The target was a bacterial phosphoheptose isomerase: MKEIFQAELKSLIDLIQAIRSDELQAAADLIRKTPGKLIILGNGGSNGVASHMAEDYTNNFKPTLCFSDAAFMSCFANDFGWENAFQRWLQNFALPGDTLILISSSGASRNILNCAEWAIANGYPLISLSGFKPENPLRQLGDVRFYVESQSYKDVELMHAIILHTILEALIKSKTAQ

The starting design was a 67-residue minibinder: MSLEELQAELQRLRRKIRRLNIRLARAKAAGDGDGNEEEIKELYKELKEAIKEFKKVLKEYFEALNQ

Folding the sequences together gives this model.
């Protein structure tokens, strides 16, 4: 058990130390300047991250949505196909002035990429979070782009949560300092 | 085109699409003047062309990654 914990701890510390503070600040600045709400999207474990952060951001900074409702998800998947369901939901709930945060550990999830393409086509500010391959398509998209150099879904998801939490802490501190 | 060149082109097109969307939104908010209507029509045309090129380059990027 101790060896497993120390190996995981070392891996996460190395990943945390690779996060660039200028990109964290750029994301915080983009979110601070957003006149509308935030929308955070992801699959599986990244949907868990998105849902958790949507609650934390709403409770502490500004309204934030996540697409987790099972009725919407099953209906849109059935009617439009899985790869289009998230984008179809997004086009109904995104308003002028919103900022989008898109999470894909592989950076290659078709449903998330369809959201990124839609966001870019319609002029929405975009923050992307990816991992796995450094050349992944999602990493090529976004005004601020976070990449976690790991092939572990678990470590990438933990790191994406750390990134979004750190940005929120910066936003809270700047709010209280005013 | 290399991966690096495709990456640069994706960023150029993304920024161009952003600027076109901002100009379009501003033109629509300004109302329905004659010169304004022609500008809106031209901006839609430019936007469609830029989006088409962006999707083409993105597809080429995907294909390059799988080779």
């Amino acid at each position: 058990m101790k060896e497993i914990f120390q190996a995981e701890l070392k891996s996460l510390i190395d990943l945390i130390q690779a996060i660039r503070s200028d990109e964290l600040q750029a994301a915080a600045d983009l979110i601070r300047k957003t006149p509308g709400k935030l929308i955070i999207l992801g699959n599986g474990g990244s949907n868990g991250v998105a849902s958790h952060m949507a609650e934390d951001y709403t409770n502490n900074f500004k309204p934030t949505l996540c697409f987790s409702d099972a009725a919407f998800m099953s209906c849109f998947a059935n009617d439009f196909g899985w790869e289009n369901a998230f984008q179809r939901w997004l086009q109904n709930f995104a308003l002028p002035g919103d900022t989008l945060i898109l999470i894909s550990s592989s950076g290659a999830s078709r449903n998330i990429l369809n959201c990124a393409e839609w966001a870019i086509a319609n002029g929405y500010p975009l923050i992307s979070l990816s991992g796995f391959k450094p050349e992944n398509p999602l990493r090529q998209l976004g005004d601020v782009r976070f990449y976690v150099e790991s092939q572990s879904y678990k470590d990438v998801e933990l790191m994406h949560a750390i990134i979004l939490h750190t940005i929120l802490e910066a936003l809270i501190k700047s709010k209280t300092a005013q | 085109m290399s991966l690096e060149e495709l990456q640069a082109e994706l960023q150029r097109l993304r920024r161009k699409i952003r600027r076109l969307n901002i100009r379009l939104a501003r033109a629509k908010a300004a109302g329905d003047g004659d010169g304004n209507e022609e500008e809106i029509k031209e901006l839609y045309k430019e936007l469609k062309e830029a989006i088409k090129e962006f999707k083409k380059v993105l597809k080429e990027y995907f294909e390059a990654l799988n080779q």

The site combined a target helix carrying Arg110, Leu113, Glu117, Ile120 and Ala121 with the following loop at Gly123, a stretch from Lys133 to Asp143, and Arg145 on a strand. The binder faced it with two helices. Residues numbered above 100 belong to the target, and the rest to the binder. Nothing was measured: all structures and effects on binding were computed. Each round was compared with the reference, the best design up to that point.

Round 1 put threonine in place of Arg14, which touched Ile120 and Gly142 and formed a salt bridge with Asp143, and tyrosine in place of Phe54, which rested against Ile120 and Leu141. Predicted affinity was far lower, and the variant could not be placed reliably. Threonine may have been too short, or the tyrosine hydroxyl unwelcome among hydrophobic neighbours.

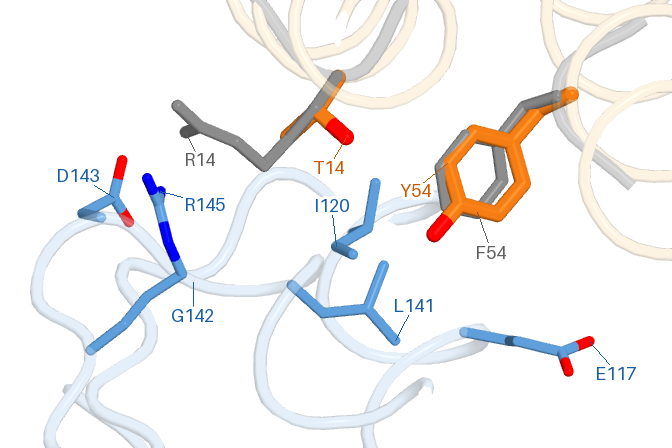
Thr14 and Tyr54 overlaid on the earlier pose near Ile120, Leu141 and Asp143, with old side chains gray, new ones orange and target residues blue. Here and below, any dashes link polar atoms that lie close in one sampled model; a bond that most other predictions lack is treated as absent in the text.

Round 2 tried tryptophan in place of Ile17, which touched Ile120 and Ala121, and isoleucine in place of Leu65, which met Glu135 and Pro137. The variant scored far below the reference. Its position was uncertain, but the bulky indole may have crowded the target helix.

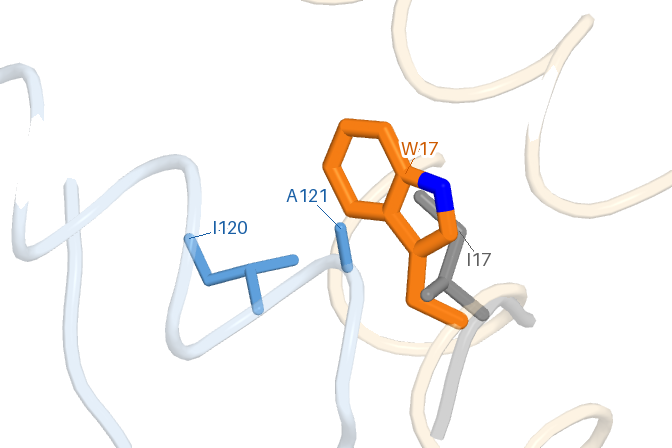
Tryptophan in place of Ile17, beside Ile120 and Ala121.

Tryptophan in place of Ile17 returned in round 3, with serine in place of Asn21, which hydrogen-bonded to the Ala121 backbone and touched Asn122 and Gly123. Predicted affinity again fell sharply, with no dependable pose. The shared tryptophan was a natural suspect, though serine might also have fallen short of the backbone.

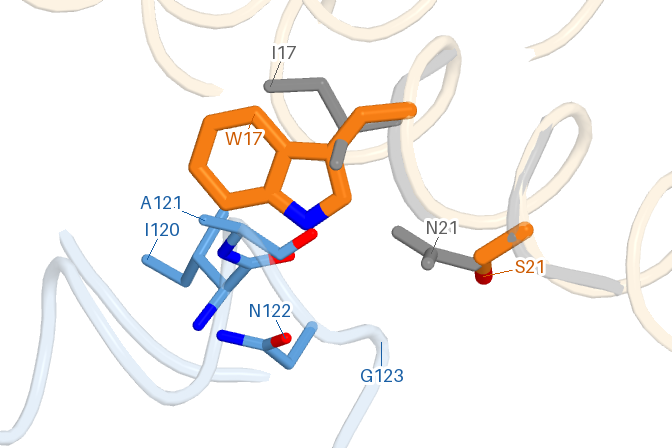
Ser21 and Trp17 overlaid on the earlier pose, along Ile120 to Gly123.

Round 4 placed tyrosine at Gln11, which hydrogen-bonded to Arg145 and the Gln140 backbone, and leucine at Asn21, the partner of Ala121. This pair scored far below the reference, and its binding mode was unresolved. Leucine's side chain cannot form hydrogen bonds, and tyrosine probably could not reproduce glutamine's geometry.

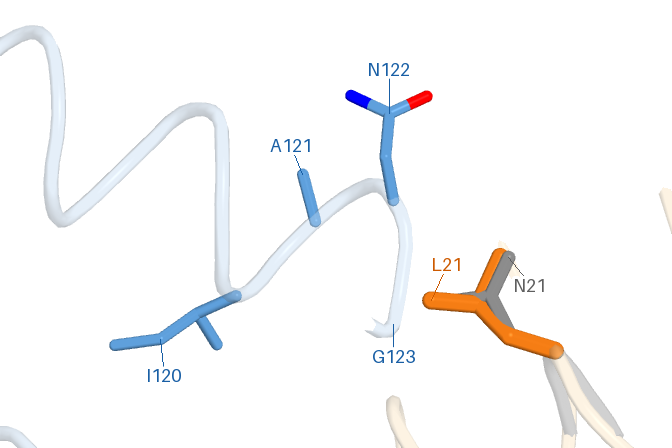
Leu21 overlaid on the earlier pose, near Ala121 and Gly123.

Round 5 shortened two side chains on the second helix, with valine in place of Ile51, against Ala121, and of Leu65, against Glu135 and Pro137. Predicted affinity was far higher, and this became the reference. Val51 still touched Ala121, while Val65 kept Glu135, left Pro137 and made a backbone hydrogen bond with Lys133. Leu58 gained Leu141, and Arg14 lost Gly142. Smaller side chains perhaps let the helix settle better, although neither was tested alone.

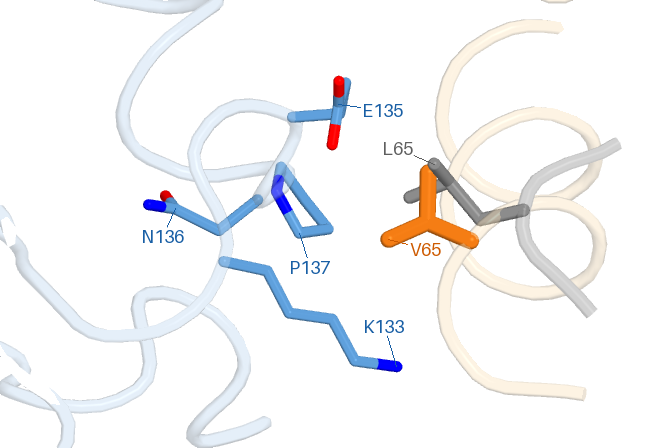
Valine in place of Leu65, with Lys133, Glu135 and Pro137.

In round 6, histidine replaced both Gln11, bonded to Gln140 and Arg145, and Lys55, which only grazed Glu117. The result scored below the reference. His55 leaned on Glu117, but His11 merely touched Gln140, so the lost hydrogen bonds were a likely cost.

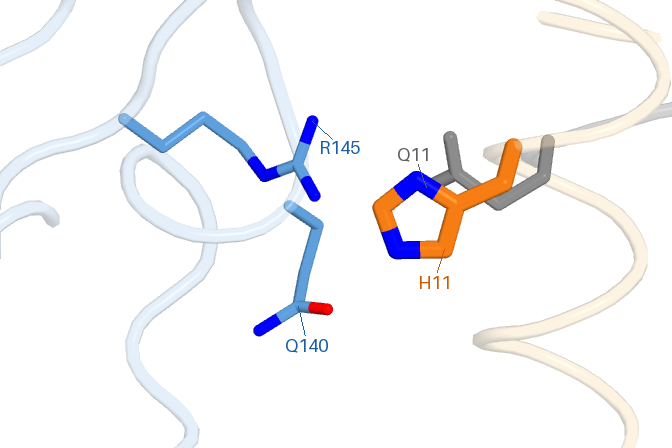
Histidine in place of Gln11, near Gln140 and Arg145.

Round 7 put tyrosine in place of both Ile17, against Ile120 and Ala121, and Asn21, against Ala121 and Gly123. Predicted affinity dropped steeply, and no trustworthy complex emerged. Two large rings a helical turn apart may have been too much for a surface so close to the target's backbone.

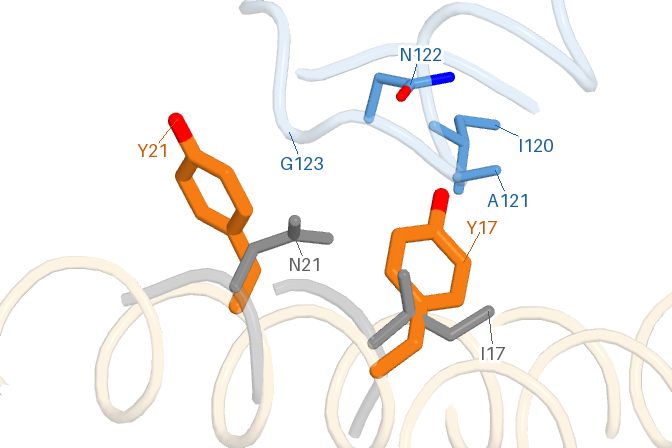
Tyr17 and Tyr21 overlaid on the earlier pose, along Ile120 to Gly123.

Round 8 combined histidine in place of Gln7, which touched Gln140, with aspartate in place of Lys55, at the fringe of Glu117. It scored far below the reference, leaving the pose in doubt. Repulsion between Asp55 and Glu117 was one plausible cause.

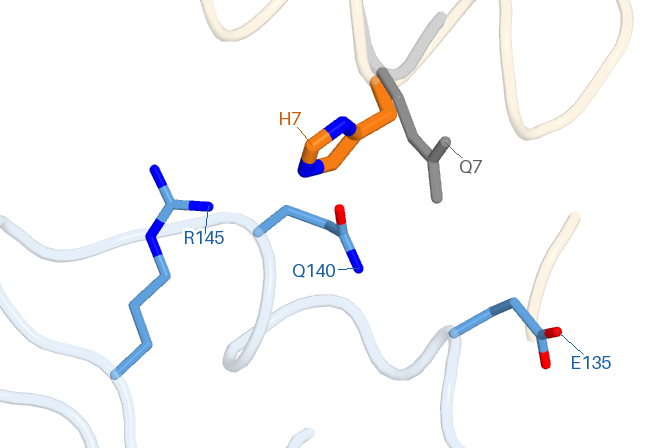
His7 overlaid on the earlier pose, near Glu135 and Gln140.

Round 9 tried phenylalanine in place of Gln7, beside Gln140, and glutamine in place of Phe54, which lay against Glu117, Ile120 and Leu141. Predicted affinity was much lower. Without a credible pose the cause stayed open, but a polar amide would be a poor cover for that hydrophobic patch.

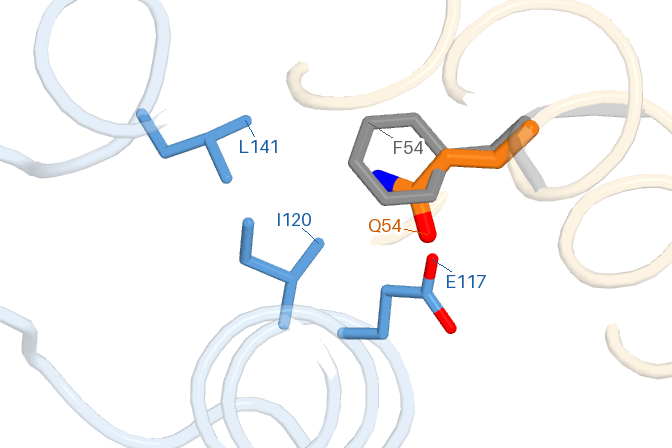
Gln54 overlaid on the earlier pose, with Glu117, Ile120 and Leu141.

In round 10, serine took the place of Phe54 on that patch, and leucine that of Phe62, which touched Ala108, Leu113 and Pro137. The variant scored far below the reference. It adopted a different pose, with Ser54 hydrogen-bonded to the Ala121 backbone and Leu62 against Glu117. Losing the ring at 54 may have removed an anchor.

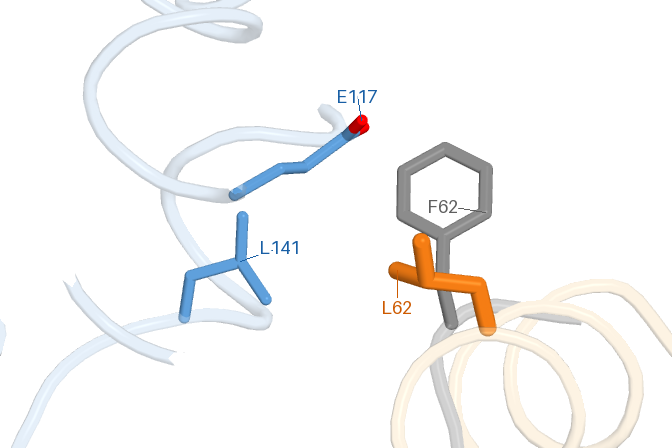
Leucine in place of Phe62 near Glu117 and Leu141, with the old binder overlaid on the new pose.

Round 11 put histidine in place of Asn21, bonded to Ala121, and methionine in place of Val65, which met Lys133 and Glu135. Predicted affinity was essentially unchanged, and the reference stood. His21 hydrogen-bonded to the backbones of Ala121 and Gly123, and Arg18 also bonded to Gly123. Met65 reached Pro137 but lost the Lys133 bond, so gain and loss may have cancelled.

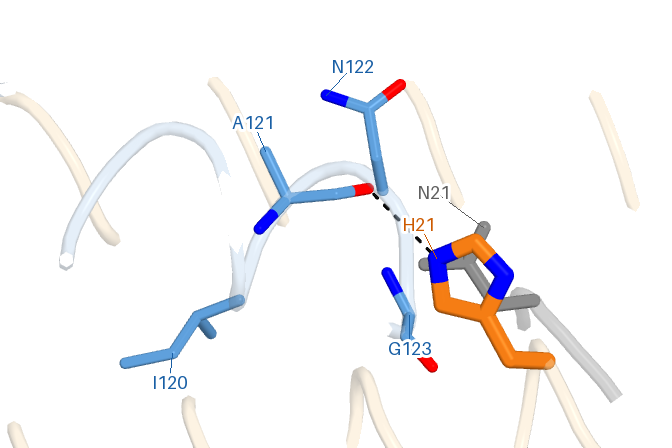
Histidine in place of Asn21, beside Ala121, Asn122 and Gly123.

Round 12 paired leucine in place of Phe62, against Ala108, Leu113 and Pro137, with methionine in place of Val65, against Lys133 and Glu135. It scored below the reference. Leu62 gave up Ala108, and Met65 traded Lys133 for Asn136 and Pro137, apparently without sufficient return. The drop was milder than in round 10, suggesting that Ser54 had done much of the damage there.

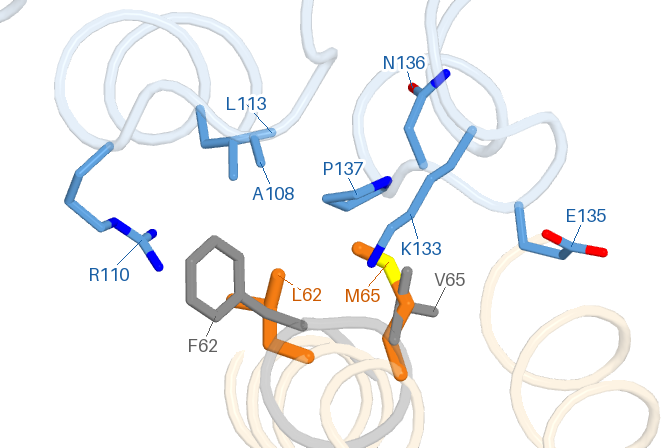
Leu62 and Met65, with Leu113, Lys133, Glu135 and Pro137.

Round 13 introduced lysine in place of Arg18, salt-bridged to Asp143, and methionine in place of Tyr61, which lay along Glu135, Pro137 and Gln140 and hydrogen-bonded to Gln140 and the Glu135 backbone. Predicted affinity fell a long way. Lys18 kept the bridge and Leu10 gained Leu141, but Met61 lost Glu135 and the hydrogen bonds, making it the likelier cause.

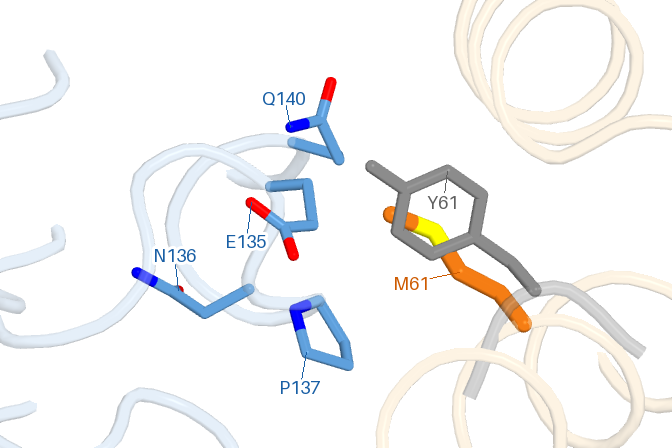
Methionine in place of Tyr61, with Glu135, Pro137 and Gln140.

Round 14 revisited histidine in place of Asn21, at Ala121 and Gly123, with glutamate in place of Lys59, which had no lasting target contact. The variant scored above the reference and replaced it. The backbone bonds of His21 and Arg18 from round 11 reappeared, and Glu59 formed a salt bridge with Arg110. Either the better-bonded loop or the new charge pair could have helped.

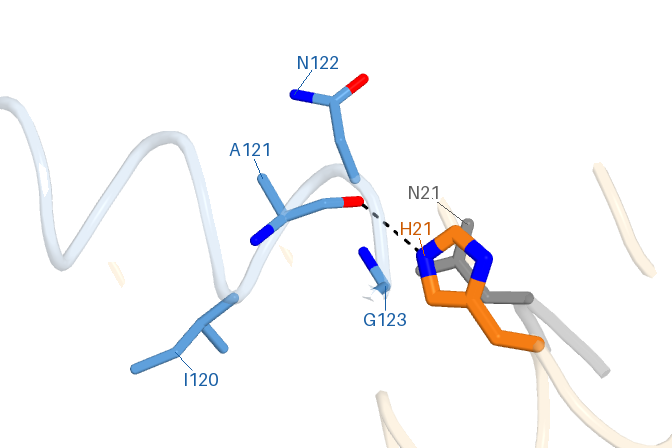
Histidine in place of Asn21, along Ile120 to Gly123.

Round 15 tried serine in place of His21, bonded to Ala121 and Gly123, and glutamate in place of Val65, next to Lys133 and Glu135. Predicted affinity was far lower, with no reliable placement. Serine probably could not span the backbone groups, and Glu65 may have repelled Glu135.

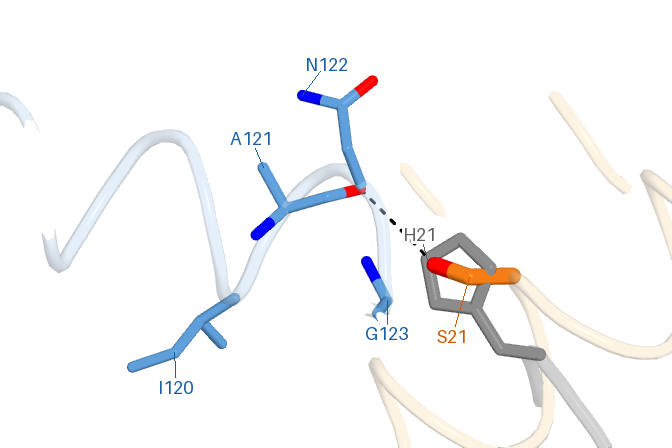
Serine in place of His21, near Ala121 and Gly123.

Round 16 put glutamine in place of Arg14, which touched Ile120 and paired with Asp143 but sat near the like-charged Arg145. It also put isoleucine in place of Phe62, which touched Ala108, Arg110, Leu113 and Pro137. Predicted affinity rose, and both mutations were carried forward. Gln14 lay against Ile120 and Leu141 and hydrogen-bonded to the backbones of Gln140 and Gly142. Ile62 kept Leu113 and Pro137, while Val65 lost its Lys133 bond. New backbone bonds and relief from repulsion plausibly outweighed the lost salt bridge.

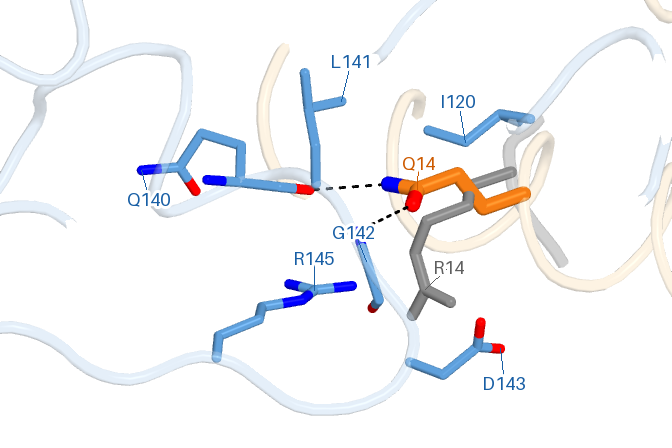
Glutamine in place of Arg14, with Gln140, Gly142, Asp143 and Arg145.

Round 17 placed aspartate at Gln11, bonded to Gln140 and Arg145, and restored lysine in place of Glu59, the partner of Arg110. It scored about level with the reference, which was kept. Asp11 formed a salt bridge with Arg145 but left Gln140, and Lys59 made no persistent contact. One bridge may have compensated for the other.

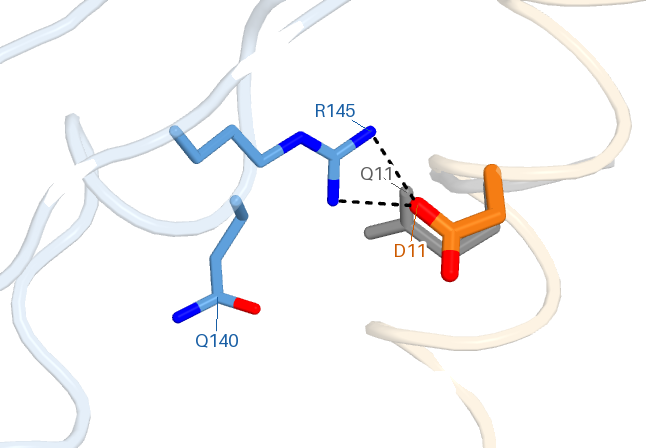
Aspartate in place of Gln11, near Gln140 and Arg145.

The best design was that of round 16, carrying Gln14, His21, Val51, Glu59, Ile62 and Val65. Its interface was modelled with confidence, and its predicted affinity was far higher than the start's: MSLEELQAELQRLQRKIRRLHIRLARAKAAGDGDGNEEEIKELYKELKEAVKEFKKVLEEYIEAVNQ

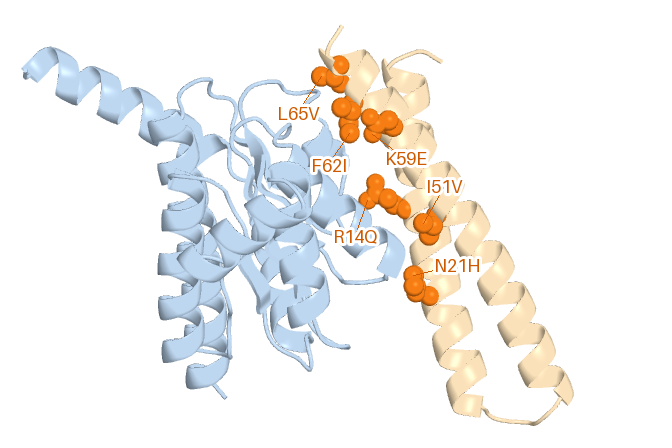
The final complex, target pale blue and binder pale orange, with side chains that differ from the start as orange spheres.

Mutations always came in pairs, so preferences at single positions remain inferences. The predictions favor a hydrophobic centre, with Phe54 over Ile120 and Leu141, flanked by Ile17 and Leu58. They favor modest aliphatic side chains at its edges: valine at 51 and 65, and isoleucine at 62 against Leu113 and Pro137.

Around this centre, they favor side chains that hydrogen-bond to exposed target backbone: Gln11 and Gln14 at Gln140 and Gly142, His21 at Ala121 and Gly123, and Tyr61 at Glu135. Charges should be complementary, with Arg18 facing Asp143 and an acid either at 59 for Arg110 or at 11 for Arg145. The predictions argue against large rings at 7 and 17, polar groups at 54, serine, leucine or tyrosine at 21, losing Tyr61, and acids at 55 or 65, beside the target's own glutamates.